Engineer: The target is glutathione peroxidase, with this sequence: MSRYLLISLFFFAPLAAQAADCPPLLAQQGHLQKLRSKVDLDLCELYAGKPLLVVNTASHCGFTPQFKGLEAIYQRYKGQGLEVLGVPSDDFKQEDADTEVTAKVCYGNYGVTFNMTQVQPVRGDDAIPLFKELARQADQAPRWNFYKYVVDRQGKVVGEFPSLTKPDDPALQAAIEKAIASQP

The starting minibinder is: GISPEEIQQLIKDAKAGDEQAFQKLMSVLYAAEKLREKLTPEQLKEYNKVYKQAAKLEEKFDEAAQ

Folding the sequences together gives this model.
């Protein structure tokens, strides 16, 4: 009698731990520091099983129009489970019109409500593991700021979109909707 | 300063695989976007034309991805 009671108490809830369900894309990176903070972003805890848009961004705070576009995507789809992760980088120098353009006032999180990380390398041998795997799956590393990688709930890249793809681009939105519809 | 002729040369060089030309082209487009409200109607028309050319170039990179 006592052996059967022990078995029935603890075999009904083997819900996989979050780490057991974490796709390699997120697990290989593991953690990133949040922008302007010592806060640790545990990517598996935050994003495992969720549709995710990952974007390498400019590190300079004068890029407001591009950040506004990403925020618009997030606001449109967050109610359907979309998460967005912005990864600022210095890998692509903005050759400003030298002296005729002044930097805009910095926002603490670039005027966006989704997570931004500390500045990271996103291309070449020094790229963080997250971007190496994104580039491997998409067969395309970032060529400029604001490349967009749409990741489904299983951690598979289902779309890659370059810098000039507009937020309302039908292919970008279709990839996001495909990621939202994917199975955990 | 960059002239329309220099922009067209950047586009041509970027199509031929010149990565530095591509990066400079993108930098020019970003600088123009920051000044968008100060552009004349003619300058805005030229900006939109270059934007479309650059976007088409980026699409070709994605289609040819290995």

Analyst: Every structure and effect described here comes from computational prediction, not measurement.

Engineer: What does Ala55→Leu do in the binder's third helix?

Analyst: Predicted binding is reduced. Alanine rests against target Leu164, whereas the leucine variant cannot be placed with confidence. The spot may be too tight for a larger side chain.

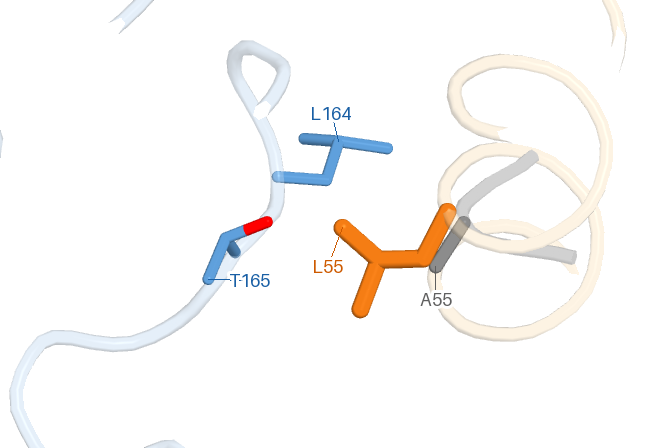
Ala55→Leu overlaid on the earlier pose, with the old side chain gray, the new one orange, and target Leu164 and Thr165 blue. These views use one predicted model apiece and draw its polar contacts as dashes; the discussion ignores those that don't recur across predictions.

Engineer: And Lys34→Glu, in the second helix?

Analyst: It is expected to enhance affinity, and becomes the running best. Lysine's salt bridge to target Asp96 gives way to hydrogen bonds with the backbone of target Phe63 and Thr64, while contact with Val101 remains. A carboxylate probably suits the backbone NH groups there.

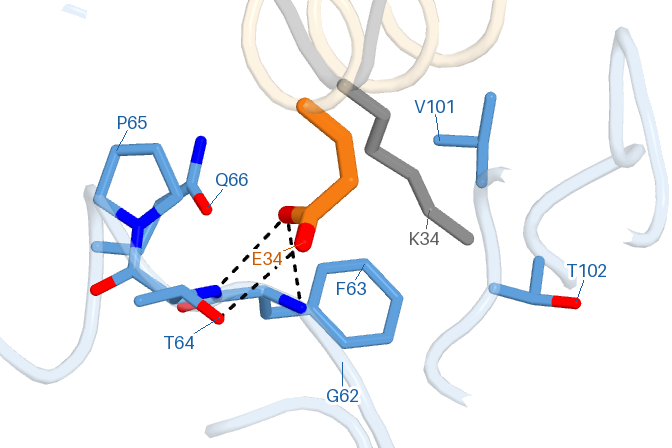
Lys34→Glu beside target Phe63, Thr64 and Val101.

Engineer: What about Asp62→Asn, in the third helix?

Analyst: Predicted binding is reduced. Asparagine removes a negative charge near target Glu160, keeps contact with Pro162 and reaches Gln140. However, binder Phe22 leaves target Arg143 and binder Tyr30 leaves target Trp144, which may outweigh that relief.

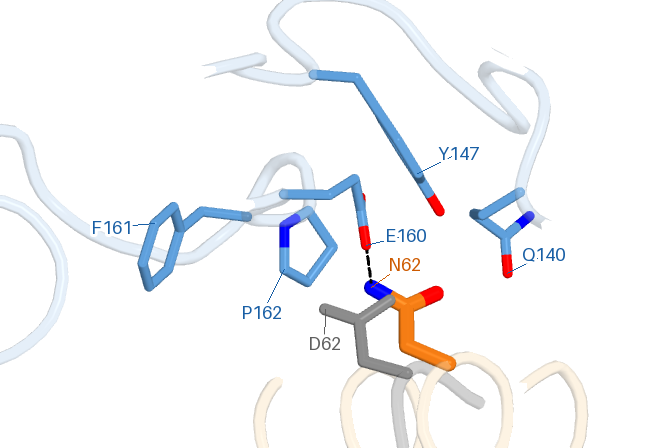
Asp62→Asn near target Gln140, Glu160 and Pro162.

Engineer: How does Ala31→Val fare in the second helix?

Analyst: It is expected to reduce affinity. Alanine only grazes target Gln94 and Ala97, while valine meets Asp98. Binder Ser27 and Tyr30 each lose a hydrogen bond, so the added bulk may disturb its neighbours.

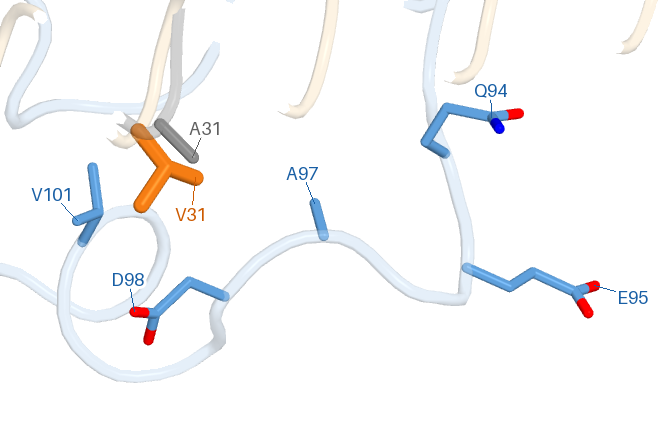
Ala31→Val with target Gln94, Ala97 and Asp98.

Engineer: What happens with Glu34→Arg?

Analyst: Predicted binding falls. The hydrogen bonds to the backbone of target Phe63 and Thr64 disappear, arginine merely brushes Gly62, and the binder shifts. Both positive residues trail glutamate here, suggesting that the site prefers a hydrogen-bond acceptor.

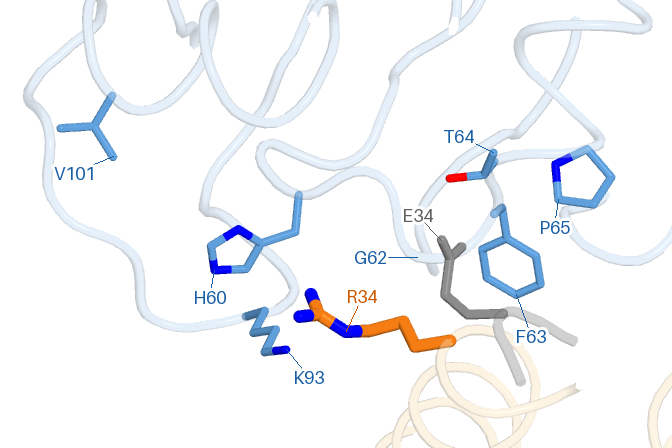
Glu34→Arg beside target Gly62, Phe63 and Thr64.

Engineer: And Tyr30→Gly, one helical turn earlier?

Analyst: Predicted binding is improved, so Gly30 joins Glu34 in the running best. Tyrosine touches target Phe63, Gln66, Trp144, Phe146 and Leu164 and bonds to the Ser163 backbone, while glycine hardly touches anything. But the binder resettles, bringing its Met26, Leu29 and Glu33 against target Phe63. Removing the ring seems to let the helix sit more snugly.

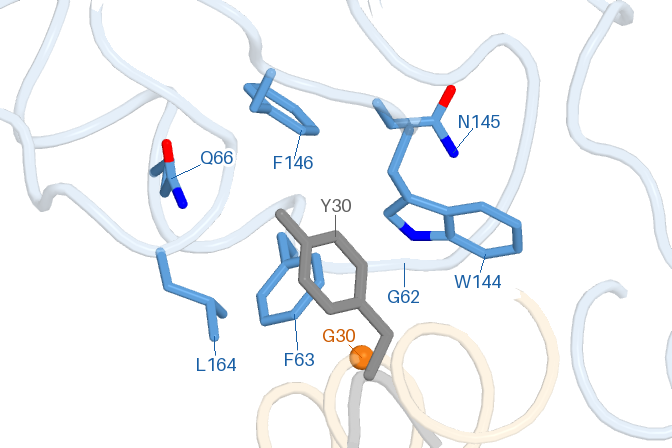
Tyr30→Gly among target Gly62, Phe63, Trp144 and Leu164.

Engineer: What does Asp62→Asn do on this background?

Analyst: Predicted binding is essentially unchanged, and aspartate stays. It has no stable partner in this pose, while asparagine hydrogen-bonds to target Glu160 and touches Pro162, without evident benefit. The same mutation can thus fare differently as its surroundings change.

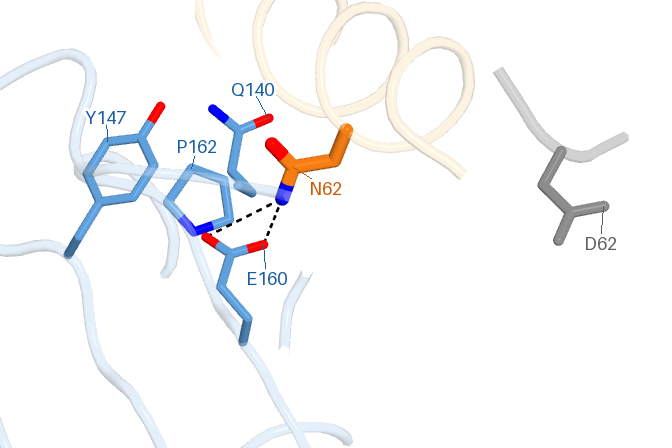
Asp62→Asn near target Glu160 and Pro162, with the old binder overlaid on the new pose.

Engineer: How about Met26→Ile, in the second helix?

Analyst: Expected affinity drops sharply. Methionine spans target Phe63, Trp144 and Leu164; isoleucine keeps only the latter two. The pose moves, and binder Leu29 also loses Phe63. A shorter, branched chain probably cannot bridge this hydrophobic patch.

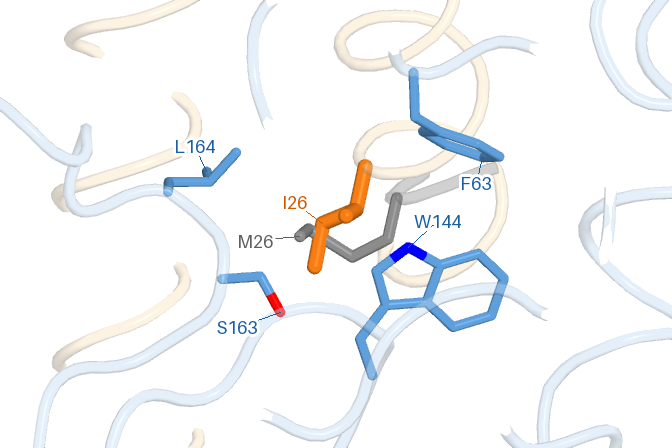
Met26→Ile with target Phe63, Trp144 and Leu164.

Engineer: And Tyr51→Asn, in the third helix?

Analyst: This reduces predicted binding. Tyrosine lies against target Leu164 and Lys166 and hydrogen-bonds to the Leu164 backbone. Asparagine keeps only a faint contact with Leu164, apparently being too short to do either job.

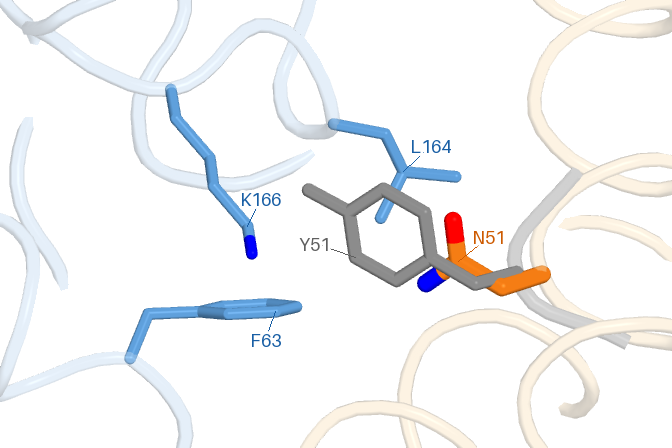
Tyr51→Asn beside target Leu164 and Lys166.

Engineer: What follows from Phe22→Leu, in the second helix?

Analyst: Predicted binding is greatly reduced. The ring rests on target Arg143, whereas leucine finds no lasting contact. The binder shifts, and although its Asp62 gains a salt bridge to Arg143, its Met26 and Leu29 lose target Phe63. An aromatic face against arginine may help hold the pose.

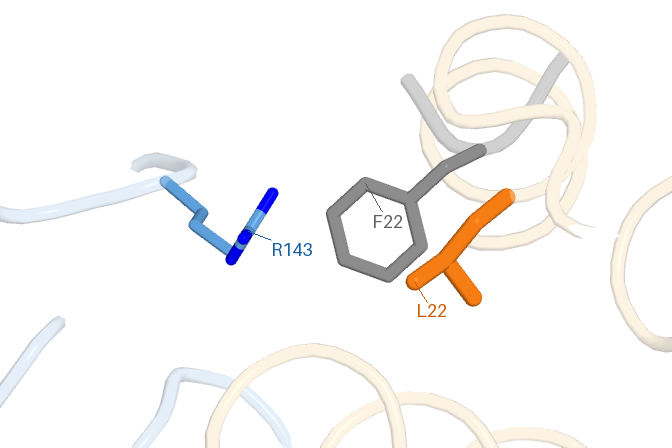
Phe22→Leu next to target Arg143.

Engineer: What about Gly30→Ile?

Analyst: A large loss of affinity is expected. Isoleucine reaches target Phe63, which glycine only skims, but the pose changes and binder Met26, Leu29 and Glu33 all lose that ring. As with tyrosine, bulk here seems to keep the neighbours away.

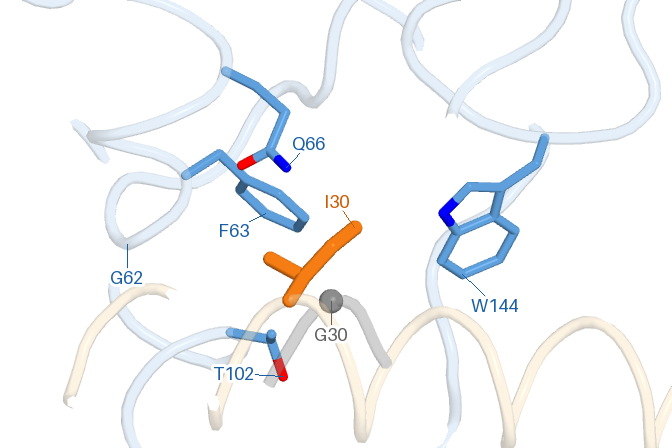
Gly30→Ile beside target Gly62 and Phe63.

Engineer: And next door, Leu29→Lys?

Analyst: Predicted binding is much reduced. Leucine sits against target Phe63, and the lysine variant has no reliable pose. Putting a charge on that hydrophobic contact is a plausible cause.

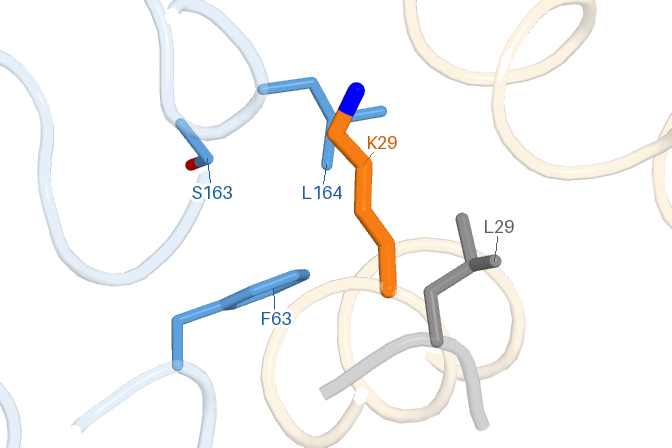
Leu29→Lys overlaid on the earlier pose, near target Phe63 and Leu164.

Engineer: How does Ser27→Asp fare on the same helix?

Analyst: It is expected to reduce affinity. Contact with target Trp144 survives, but serine's hydrogen bond to target Gln94 goes. The new carboxylate also lies near target Glu95, which probably repels it.

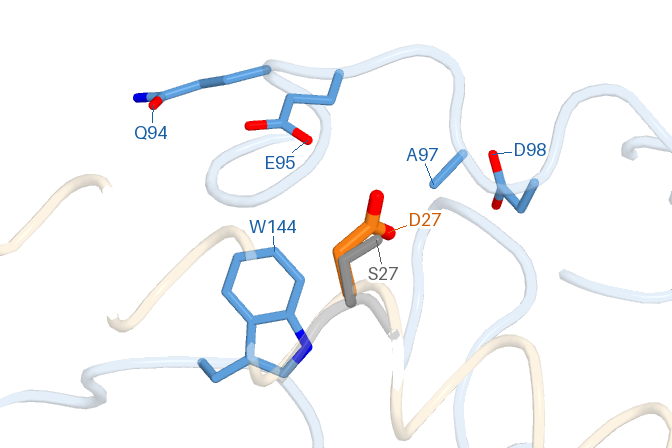
Ser27→Asp with target Gln94, Glu95 and Trp144.

Engineer: What does Phe22→Gln do?

Analyst: Predicted binding falls steeply. Glutamine scarcely reaches target Arg143, the pose moves, and binder Glu19 loses its salt bridge to that arginine. Neither a polar nor an aliphatic replacement matches phenylalanine, which points to the ring itself.

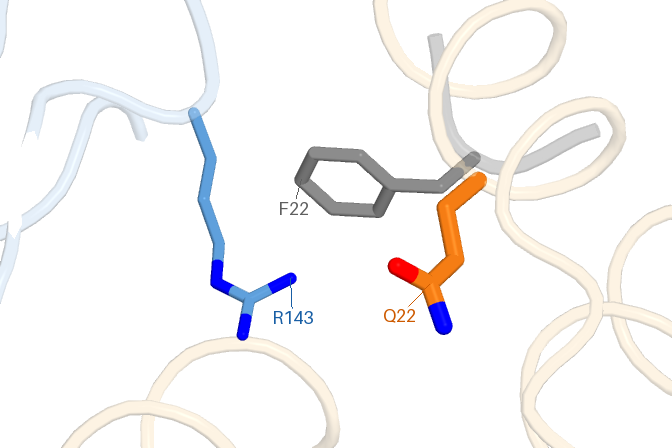
Phe22→Gln next to target Arg143.

Engineer: And Phe61→Leu, in the third helix?

Analyst: Predicted binding is improved, and Leu61 enters the running best. Phenylalanine has no consistent contact at this stage, while leucine nestles against target Arg143 and hydrogen-bonds to it through its own backbone. Binder Asp62 replaces Glu19 as the arginine's salt-bridge partner and bonds to target Tyr147. The smaller side chain may let this end of the helix engage.

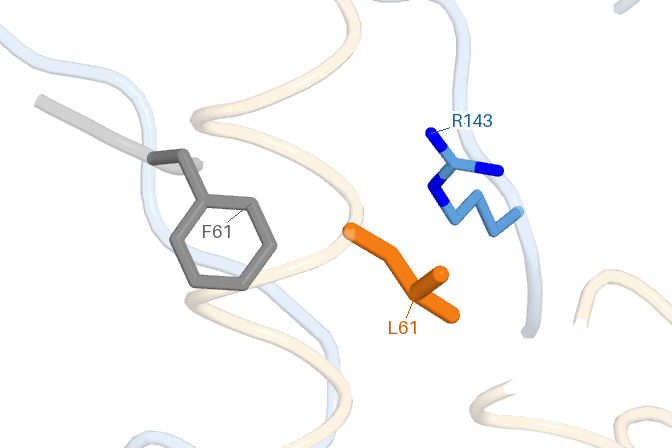
Phe61→Leu beside target Arg143, with the old binder overlaid on the new pose.

Engineer: What about Tyr47→Thr, earlier in that helix?

Analyst: It is expected to reduce affinity greatly. Tyrosine only brushes target Phe63, so losing that contact hardly explains the result. Binder Met26 and Leu29 also lose Phe63, suggesting that tyrosine supports their arrangement.

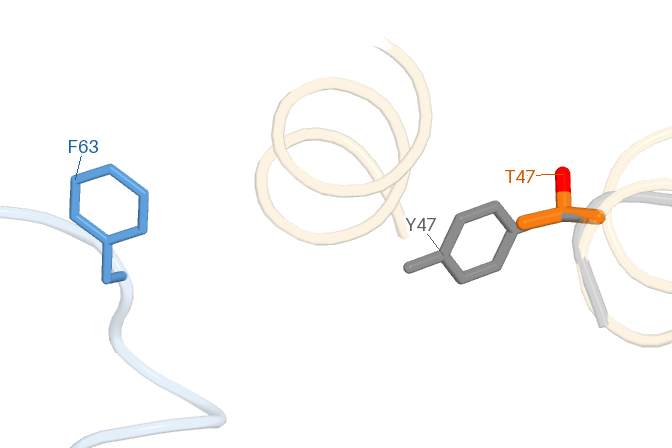
Tyr47→Thr near target Phe63.

Engineer: And Glu33→Tyr, in the second helix?

Analyst: Predicted binding is strongly reduced. Both residues touch target Phe63 and Pro65, so their own contacts do not explain it. The ring may displace its neighbours: binder Leu29 loses Phe63, Ser27 loses a backbone hydrogen bond to target Gln94, and Lys24 loses its salt bridge to target Glu95.

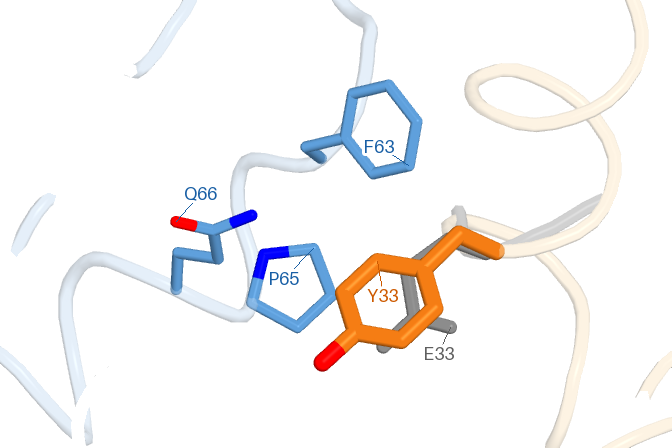
Glu33→Tyr beside target Phe63 and Pro65.

Engineer: Which design comes out best overall?

Analyst: The one carrying Tyr30→Gly + Lys34→Glu + Phe61→Leu. Its predicted binding is greatly improved over the start, and its interface is modelled with confidence. Its sequence is: GISPEEIQQLIKDAKAGDEQAFQKLMSVLGAAEELREKLTPEQLKEYNKVYKQAAKLEEKLDEAAQ

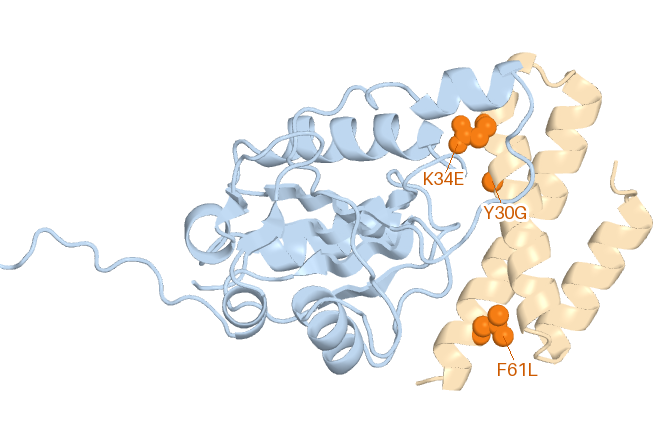
The final complex, with the target pale blue, the binder pale orange and the side chains that differ from the start as orange spheres.

Engineer: What does this target want from a binder?

Analyst: The predictions favor a second helix fitted closely around target Phe63, with a long, flexible Met26, a hydrophobic Leu29, Glu33 alongside and glycine leaving room at position 30. Polar anchors flank that patch: binder Glu34 bonds to the target backbone from Gly62 to Thr64, and a small, neutral Ser27 bonds to target Gln94.

Around target Arg143, they favor the binder's aromatic Phe22, aliphatic Leu61 and acidic Asp62. Target Leu164 is best met by a long Tyr51 and a small Ala55, while Tyr47 seems to support the interface indirectly. Binder Glu58 also bonds to the backbone of target Ser163 and Leu164, though no variant tests it.

The predictions disfavor bulk at binder positions 30, 31 and 55, tyrosine at 33, isoleucine at 26, positive charge at 29 or 34, negative charge at 27, and removing the rings at 22, 47 or 51. A side chain's own contacts can matter less than those it lets its neighbours make.